# Side-chain changes in a minibinder against a Rummeliibacillus Asp/Glu racemase

The starting design was a 70-residue minibinder that laid its third strand alongside a strand of the target, an Asp/Glu racemase from Rummeliibacillus. All structures and outcomes here were computed, and none came from experiment.

Target sequence: MKTIGCLHAHYSNTRYLEKALEQYPITLHHFVDPGLLLRITNDPTFTAEEAKKKVLEQLHWMSKVGIDAIVITCTNYSALLDDTSTVSVPIINIDEPFFKAFAQLPAPKKLIFTNPETVKGTTNRLNEYLCKQNRQNSYLIEIIPNAFDYLMDGNTKLHNEIVYNKLSEMTKDHSNHLAIAQLSMVEAGGNLHTQILNPLSSLIEEIILKLKLS

Starting design: MEEVRVEMVGHAVKISVGRNRYYVRFDEDWANSLSEEEKEELVELVRENERSLFENPPYFEEEVKEFILR

Modelled complex:
Amino acid sequence: MKTIGCLHAHYSNTRYLEKALEQYPITLHHFVDPGLLLRITNDPTFTAEEAKKKVLEQLHWMSKVGIDAIVITCTNYSALLDDTSTVSVPIINIDEPFFKAFAQLPAPKKLIFTNPETVKGTTNRLNEYLCKQNRQNSYLIEIIPNAFDYLMDGNTKLHNEIVYNKLSEMTKDHSNHLAIAQLSMVEAGGNLHTQILNPLSSLIEEIILKLKLS
Amino acid sequence: MEEVRVEMVGHAVKISVGRNRYYVRFDEDWANSLSEEEKEELVELVRENERSLFENPPYFEEEVKEFILR
């Protein structure tokens, strides 16, 4: 039985990880520091260097709890870190396996969202990743309208139906290689997952590799 | 139904549910400034709101924020 420590900004997406990993011999330990989030968002005197120190302290504290690897799901925390060599366990940044796989998709390629508020942040991080890898940044963005509002209202069934129908249309078009950008879209993809890149499958592959679970 | 355990561990409140563990970590200096009574209040706050962690995380986070700021 292996243990993964997950470092979050808040707990809203923990169930996607728990469901994706439930069939593996893996235990999840989830970590949130509400005071750190408050200071990053509300305290203009809290420097990036101070925030980096606090995030690194949290990684060291997590490694003492008895974990085999760390997954960082908060991309703002990942962005603050540059040298984690003092952390004794592997670290996986949640976006990195997905961005690596997306970079390998041939052009033309399309990144698909349901929540327009996440597009800028995700594409900024993706473009930075591609730039550092000397990779081409050319891709299209599509936002599936109206589905995210149903998800927020608790109508998961209608959300999943809208997303599936739209993704199904896109796969029949054959004009682009496709990737979904949000964890909330993965279940909606259903049997299309073999044709559409998603962040959960990429993350699971990296976890299996790092923990030597096969 | 699995038992939910809530306890202070160092500078964190740990919630145990089945095989999963959830740690609400606090600033070390702030947590060390709490009396034993205040630590018990913090544990009880987390216990009273642990269901929100899964069902309504923004509400859970708001309750913890208010305790930190008092």
């Amino acid at each position: 039985m292996k243990t993964i420590g997950c470092l979050h900004a808040h707990y809203s997406n923990t169930r996607y990880l728990e469901k994706a990993l439930e069939q593996y011999p893996i235990t999840l330990h989830h970590f949130v520091d509400p005071g750190l989030l408050l200071r990053i968002t509300n305290d203009p005197t809290f420097t990036a260097e101070e925030a980096k120190k606090k995030v690194l302290e949290q990684l060291h504290w997590m490694s003492k709890v008895g974990i085999d690897a760390i997954v960082i799901t908060c991309t703002n925390y990942s962005a603050l870190l540059d040298d984690t060599s003092t952390v004794s366990v592997p670290i996986i940044n949640i976006d990195e396996p997905f961005f690596k796989a997306f970079a390998q998709l041939p052009a033309p390629k399309k990144l698909i969202f349901t929540n327009p508020e996440t597009v800028k942040g995700t594409t900024n991080r993706l473009n930075e990743y591609l730039c550092k890898q000397n990779r081409q940044n050319s891709y299209l963005i599509e936002i599936i309208p109206n589905a995210f509002d149903y998800l927020m209202d608790g109508n998961t069934k209608l959300h999943n139906e809208i997303v599936y129908n739209k993704l199904s249309e896109m796969t029949k078009d054959h004009s682009n290689h496709l990737a979904i950008a949000q964890l909330s879209m993965v279940e909606a993809g259903g049997n299309l997952h073999t044709q559409i890149l998603n962040p959960l499958s990429s993350l699971i592959e990296e976890i299996i590799l790092k923990l030597k679970l096969s | 139904m699995e038992e939910v355990r809530v306890e202070m561990v160092g500078h964190a409140v740990k919630i145990s549910v089945g095989r999963n563990r959830y740690y609400v970590r606090f600033d070390e200096d702030w947590a060390n400034s709490l009396s034993e009574e205040e630590k018990e209040e913090l544990v009880e706050l987390v216990r009273e709101n642990e269901r929100s962690l899964f069902e309504n995380p923004p509400y859970f986070e708001e309750e913890v924020k208010e305790f930190i700021l008092r």

Binder R21, Y23 and R25 paired through backbone hydrogen bonds with target L28, H30 and V32. On one face of this shared sheet, binder A12, Y23 and R25 met target W61. On the other, binder Y22 and L53 touched target Y11, while binder V24 and V64 touched target P34. This design was the first running best, and changes were carried forward only if they improved the prediction.

## Y to M at position 22

Binder Y22 lay against target Y11 and H30 and hydrogen-bonded to target E18. Relative to the running best, methionine was predicted to disfavor complex formation. It touched target T14 and H30 but lost Y11 and E18, and binder Y23 lost its backbone bond to target Y11. The ring and its hydroxyl probably both contributed.

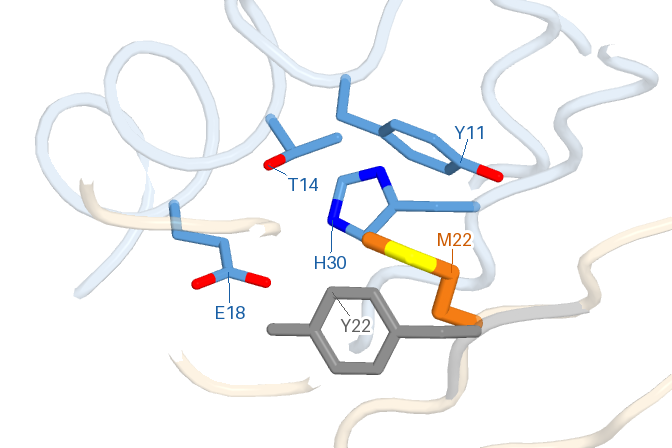
Y to M at position 22, with the old side chain gray, the new one orange, and target Y11, T14, E18 and H30 blue. In every panel, a dashed line is a polar contact in that particular model; the discussion ignores those that don't recur across predictions.

## R to K at position 25

Binder R25 formed a salt bridge with target D33 and rested against Q58 and W61. Once lysine was in the sequence, predicted affinity was lower. Lysine still touched all three but formed no salt bridge, suggesting that arginine's longer reach and broader charged group suited the site better.

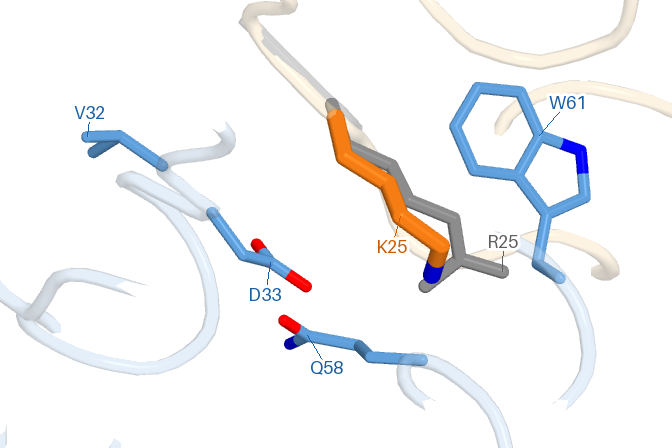
R to K at position 25, with target V32, D33, Q58 and W61.

## Y to P at positions 22 and 23

Binder Y22 contacted target Y11, E18 and H30, while binder Y23 paired with the target strand and touched H29, F31, W61 and V65. Applied to the running best, the two prolines strongly disfavored modelled binding, and no reliable complex emerged. Proline lacks an amide hydrogen and fits strands poorly, so the pair probably disrupted the shared sheet.

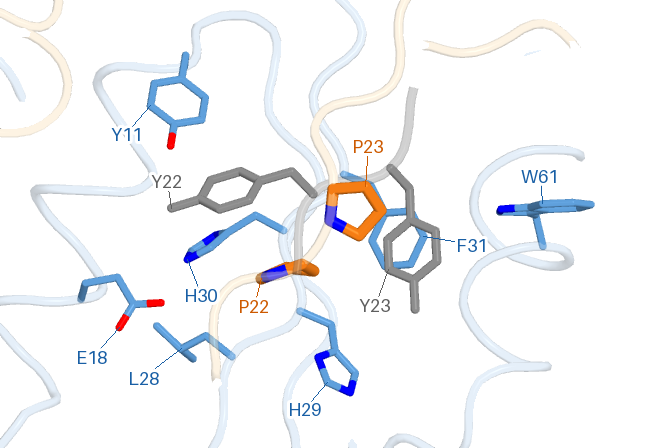
Y to P at positions 22 and 23, with target Y11, E18, L28 to F31 and W61.

## V to L at position 24

Binder V24 sat against target P34. If tested, the leucine variant was expected to come out level with the running best. Leucine touched target Y11 instead, binder F26 picked up target P34, and binder R25 lost its salt bridge to target D33. These shifts may have cancelled out.

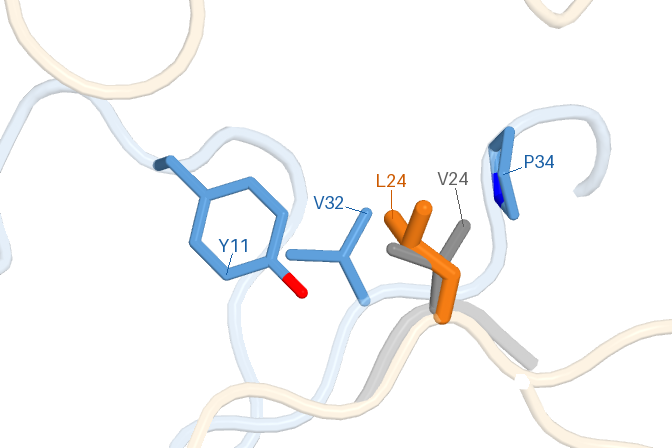
V to L at position 24, with target Y11, V32 and P34.

## F to R at position 26

Binder F26, in the loop after the third strand, only grazed target D33. Arginine here sharply lowered predicted affinity, leaving the binder without a dependable placement. So slight a contact did not explain the loss, although phenylalanine may have supported the binder's own fold.

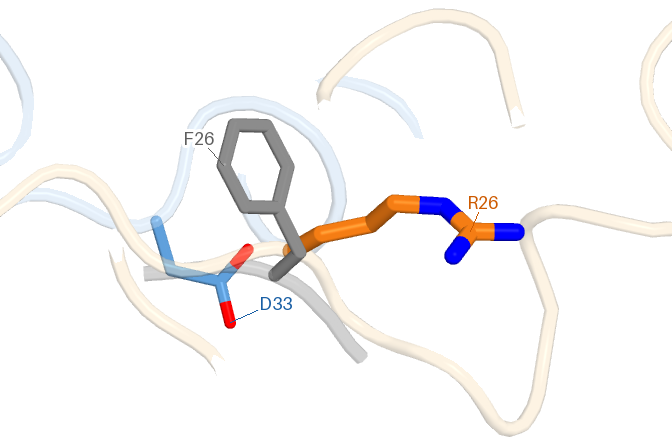
F to R at position 26, with target D33.

## Y to A at position 23 and K to R at position 65

Binder Y23 covered target H29, F31, W61 and V65, and binder K65, in the third helix, touched target L38. Relative to the running best, the pair was predicted to disfavor complex formation heavily. The bound arrangement became uncertain. Removing the ring was a plausible cause, but this step did not separate the two changes.

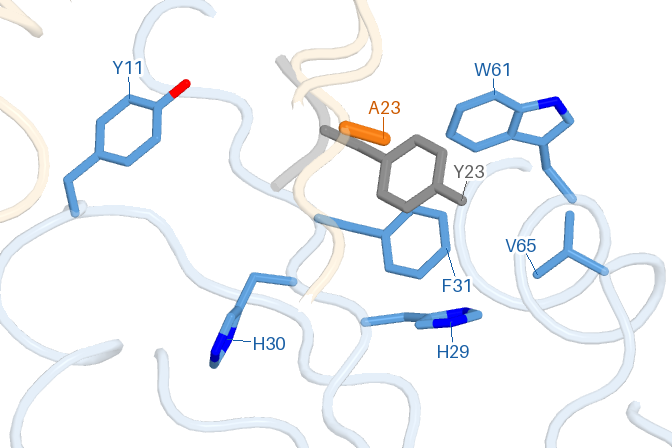
Y to A at position 23, with target Y11, H29, H30, F31, W61 and V65.

## N to L at position 20

Binder N20 began the third strand, against target E18. With leucine in the sequence, computed affinity was lower. Leucine touched the same residue, so the contacts offered no clear explanation. A polar amide may simply have been a better neighbor for the carboxylate.

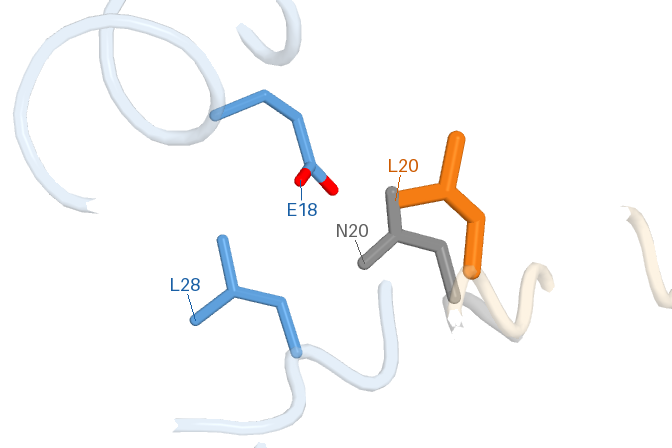
N to L at position 20, with target E18 and L28.

## A to R at position 12 and R to I at position 19

Binder A12, in the second strand, touched target W61, and binder R19 reached from a loop to hydrogen-bond with the backbone of target E22 and I26. Applied together, the changes greatly disfavored predicted binding and yielded no trustworthy complex. Arginine may have crowded target W61, and isoleucine's side chain could not form hydrogen bonds, but neither effect was isolated.

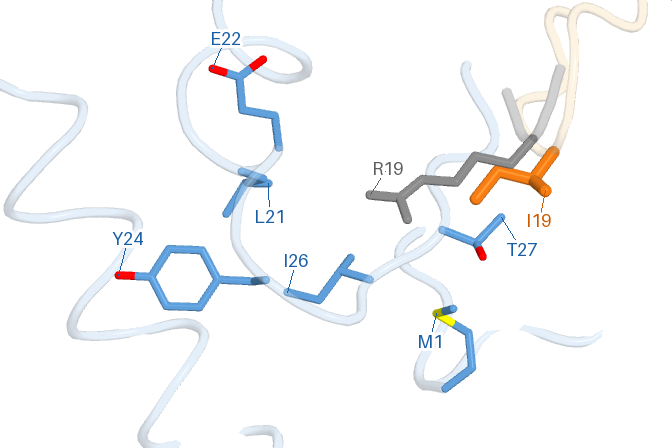
R to I at position 19, with target residues including E22, I26 and T27.

## F to H at position 26

This step put a smaller, polar ring in place of binder F26, which brushed target D33. In a test, it was expected to fall far behind the running best. As with arginine, the binder could not be placed reliably. Target contacts explained neither result, but both suggested a structural need for a hydrophobic side chain.

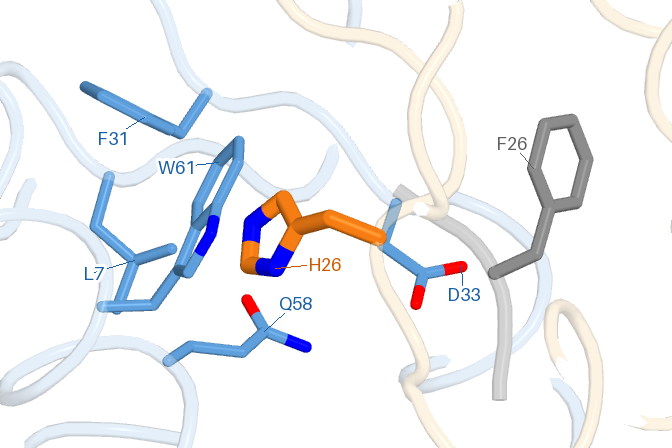
F to H at position 26, with target L7, F31, D33, Q58 and W61.

## V to W at position 24

Tryptophan added considerable bulk where binder V24 met target P34. It kept predicted affinity about the same. The indole touched target Y11, V32 and P34, and binder F26 also reached target P34. Taken with leucine, this suggested a site that had room for larger hydrophobic groups but gained little from them.

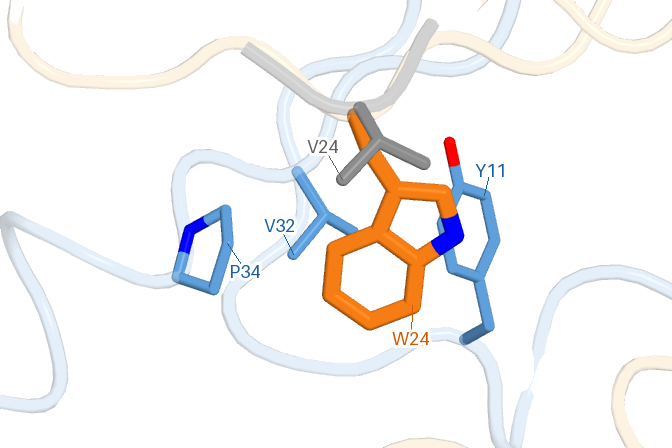
V to W at position 24, with target Y11, V32 and P34.

## A to H at position 12 and R to K at position 19

Binder A12 offered a methyl group to target W61, and binder R19 bonded to the target backbone at E22 and I26. Relative to the running best, still the starting design, the pair was predicted to favor complex formation strongly. Both changes were carried forward.

Binder H12 lay against target F31 and W61 and hydrogen-bonded to Q58, whereas binder K19 only skimmed the target. Binder V9 gained contact with target W61 as binder R25 lost it. New hydrogen bonds joined binder Y23 to target H29 and binder R25 to the backbone of target K54. Histidine's polar ring plausibly suited a site with both aromatic and amide neighbors, although neither change was tried alone.

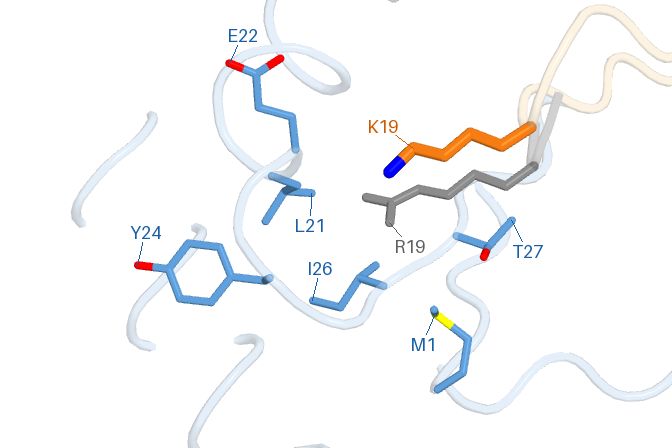
R to K at position 19, with target residues including E22, I26 and T27.

## P to K at position 58

Binder P58, in the third helix, rested on target H10. Once lysine was in the sequence, predicted affinity was higher, and this design became the running best. Lysine made only glancing contact with target M152. Elsewhere, binder K65 gained target P34, and binder R25 no longer pressed against the like-charged target K54. Reduced repulsion may have helped, but the lysine's own contacts did not explain the gain.

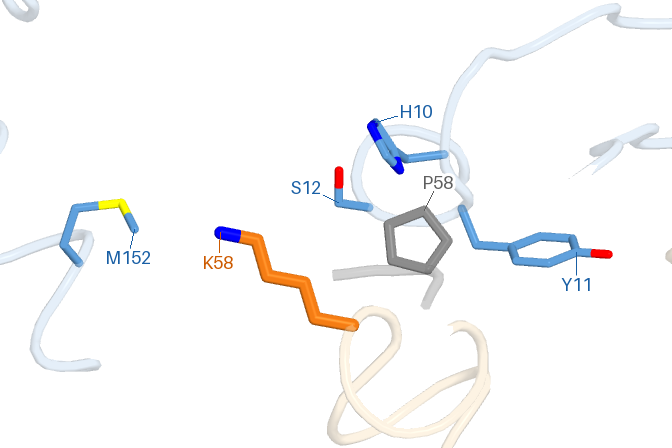
P to K at position 58, with target H10, Y11, S12 and M152.

## Y to S at position 23

In the running best, binder Y23 hydrogen-bonded to target H29 and lay against H29, F31 and W61. Applied to that design, serine disfavored modelled binding. It preserved the strand pairing, the bond to target H29 and contact with F31, but both it and binder V9 lost target W61. Hydrogen bonds apparently could not make up for the missing ring.

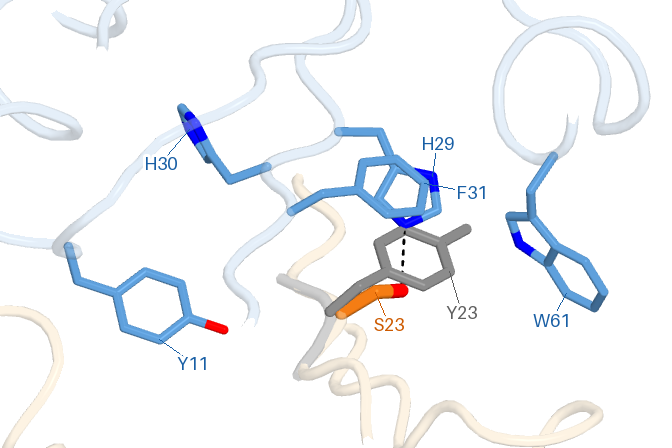
Y to S at position 23, with target Y11, H29, H30, F31 and W61.

## R to K at position 25 and E to N at position 61

Binder R25 now formed salt bridges with target D33 and E57 and hydrogen bonds with Q58 and the K54 backbone. Binder E61, in the third helix, hydrogen-bonded to target H10 and the Y11 backbone. If tested, the pair was expected to come out behind the running best. Of those partners, lysine retained only D33, salt bridge included, and asparagine made no lasting target contact. Lysine's showing agreed with its earlier step, though either change could have contributed.

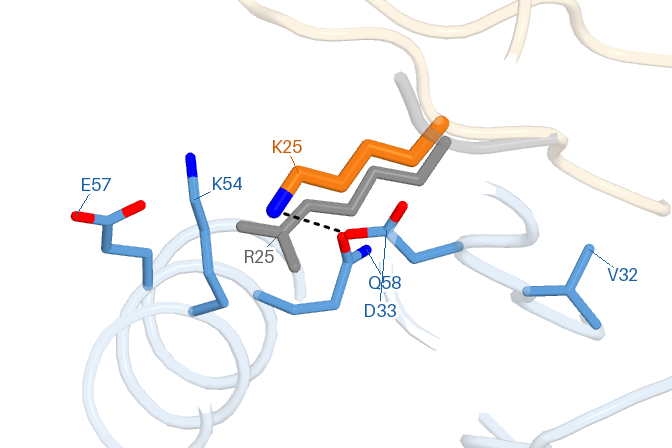
R to K at position 25, with target V32, D33, K54, E57 and Q58.

## Y to R at position 23 and E to R at position 61

Binder Y23 faced target H29, F31 and W61, and binder E61 held the target loop at H10 and Y11. The two arginines lowered predicted affinity by a wide margin, and no credible bound arrangement remained. Placing a charge where the ring had been and reversing the charge beside the loop may both have hurt, in unknown proportions.

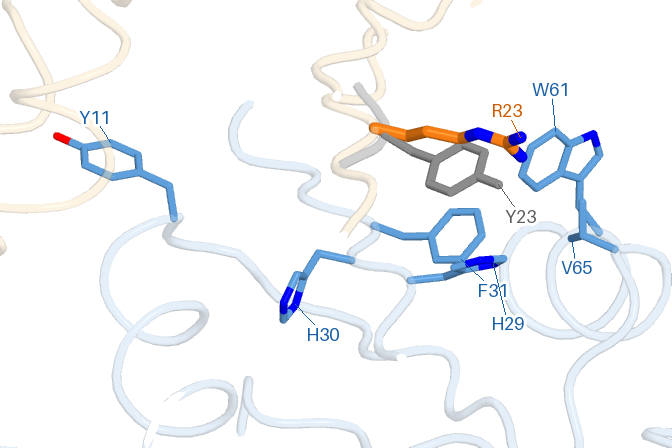
Y to R at position 23, with target Y11, H29, H30, F31, W61 and V65.

## The final design and what the target wants

The best design overall carried A to H at position 12, R to K at position 19 and P to K at position 58. It was predicted to bind far better than the start, with a confidently modelled interface.

Final design: MEEVRVEMVGHHVKISVGKNRYYVRFDEDWANSLSEEEKEELVELVRENERSLFENPKYFEEEVKEFILR

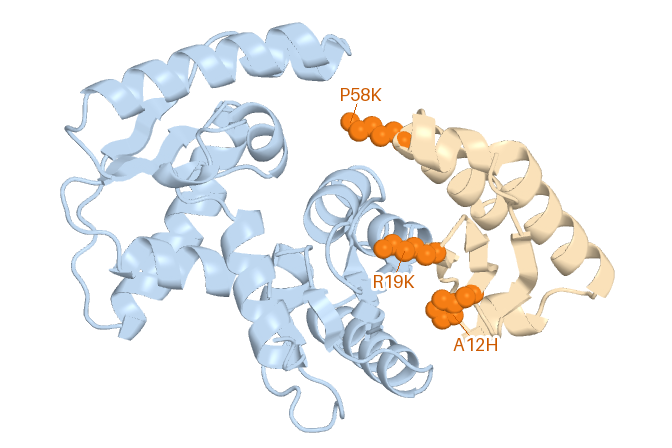
The final complex, with the target pale blue, the binder pale orange and the side chains that differ from the start as orange spheres.

The predictions favored a binder strand, positions 21 to 25, paired with target L28 to V32. Along it, they preferred tyrosine at 22 for target E18 and H30, tyrosine at 23 for target H29, F31 and W61, and arginine over lysine at 25 for target D33, E57 and Q58. Asparagine was preferred to leucine at 20, while 24 accepted larger hydrophobic residues without benefit. Beyond the strand, they favored lysine at 58 and the combination of lysine at 19 with histidine at 12, which faced target F31, Q58 and W61. Glutamate at 61 appeared worth keeping for target H10 and Y11, although it was never changed alone.

The predictions argued against prolines in the pairing strand, removal of either tyrosine ring, and polar or charged replacements for binder F26, which mattered despite hardly touching the target.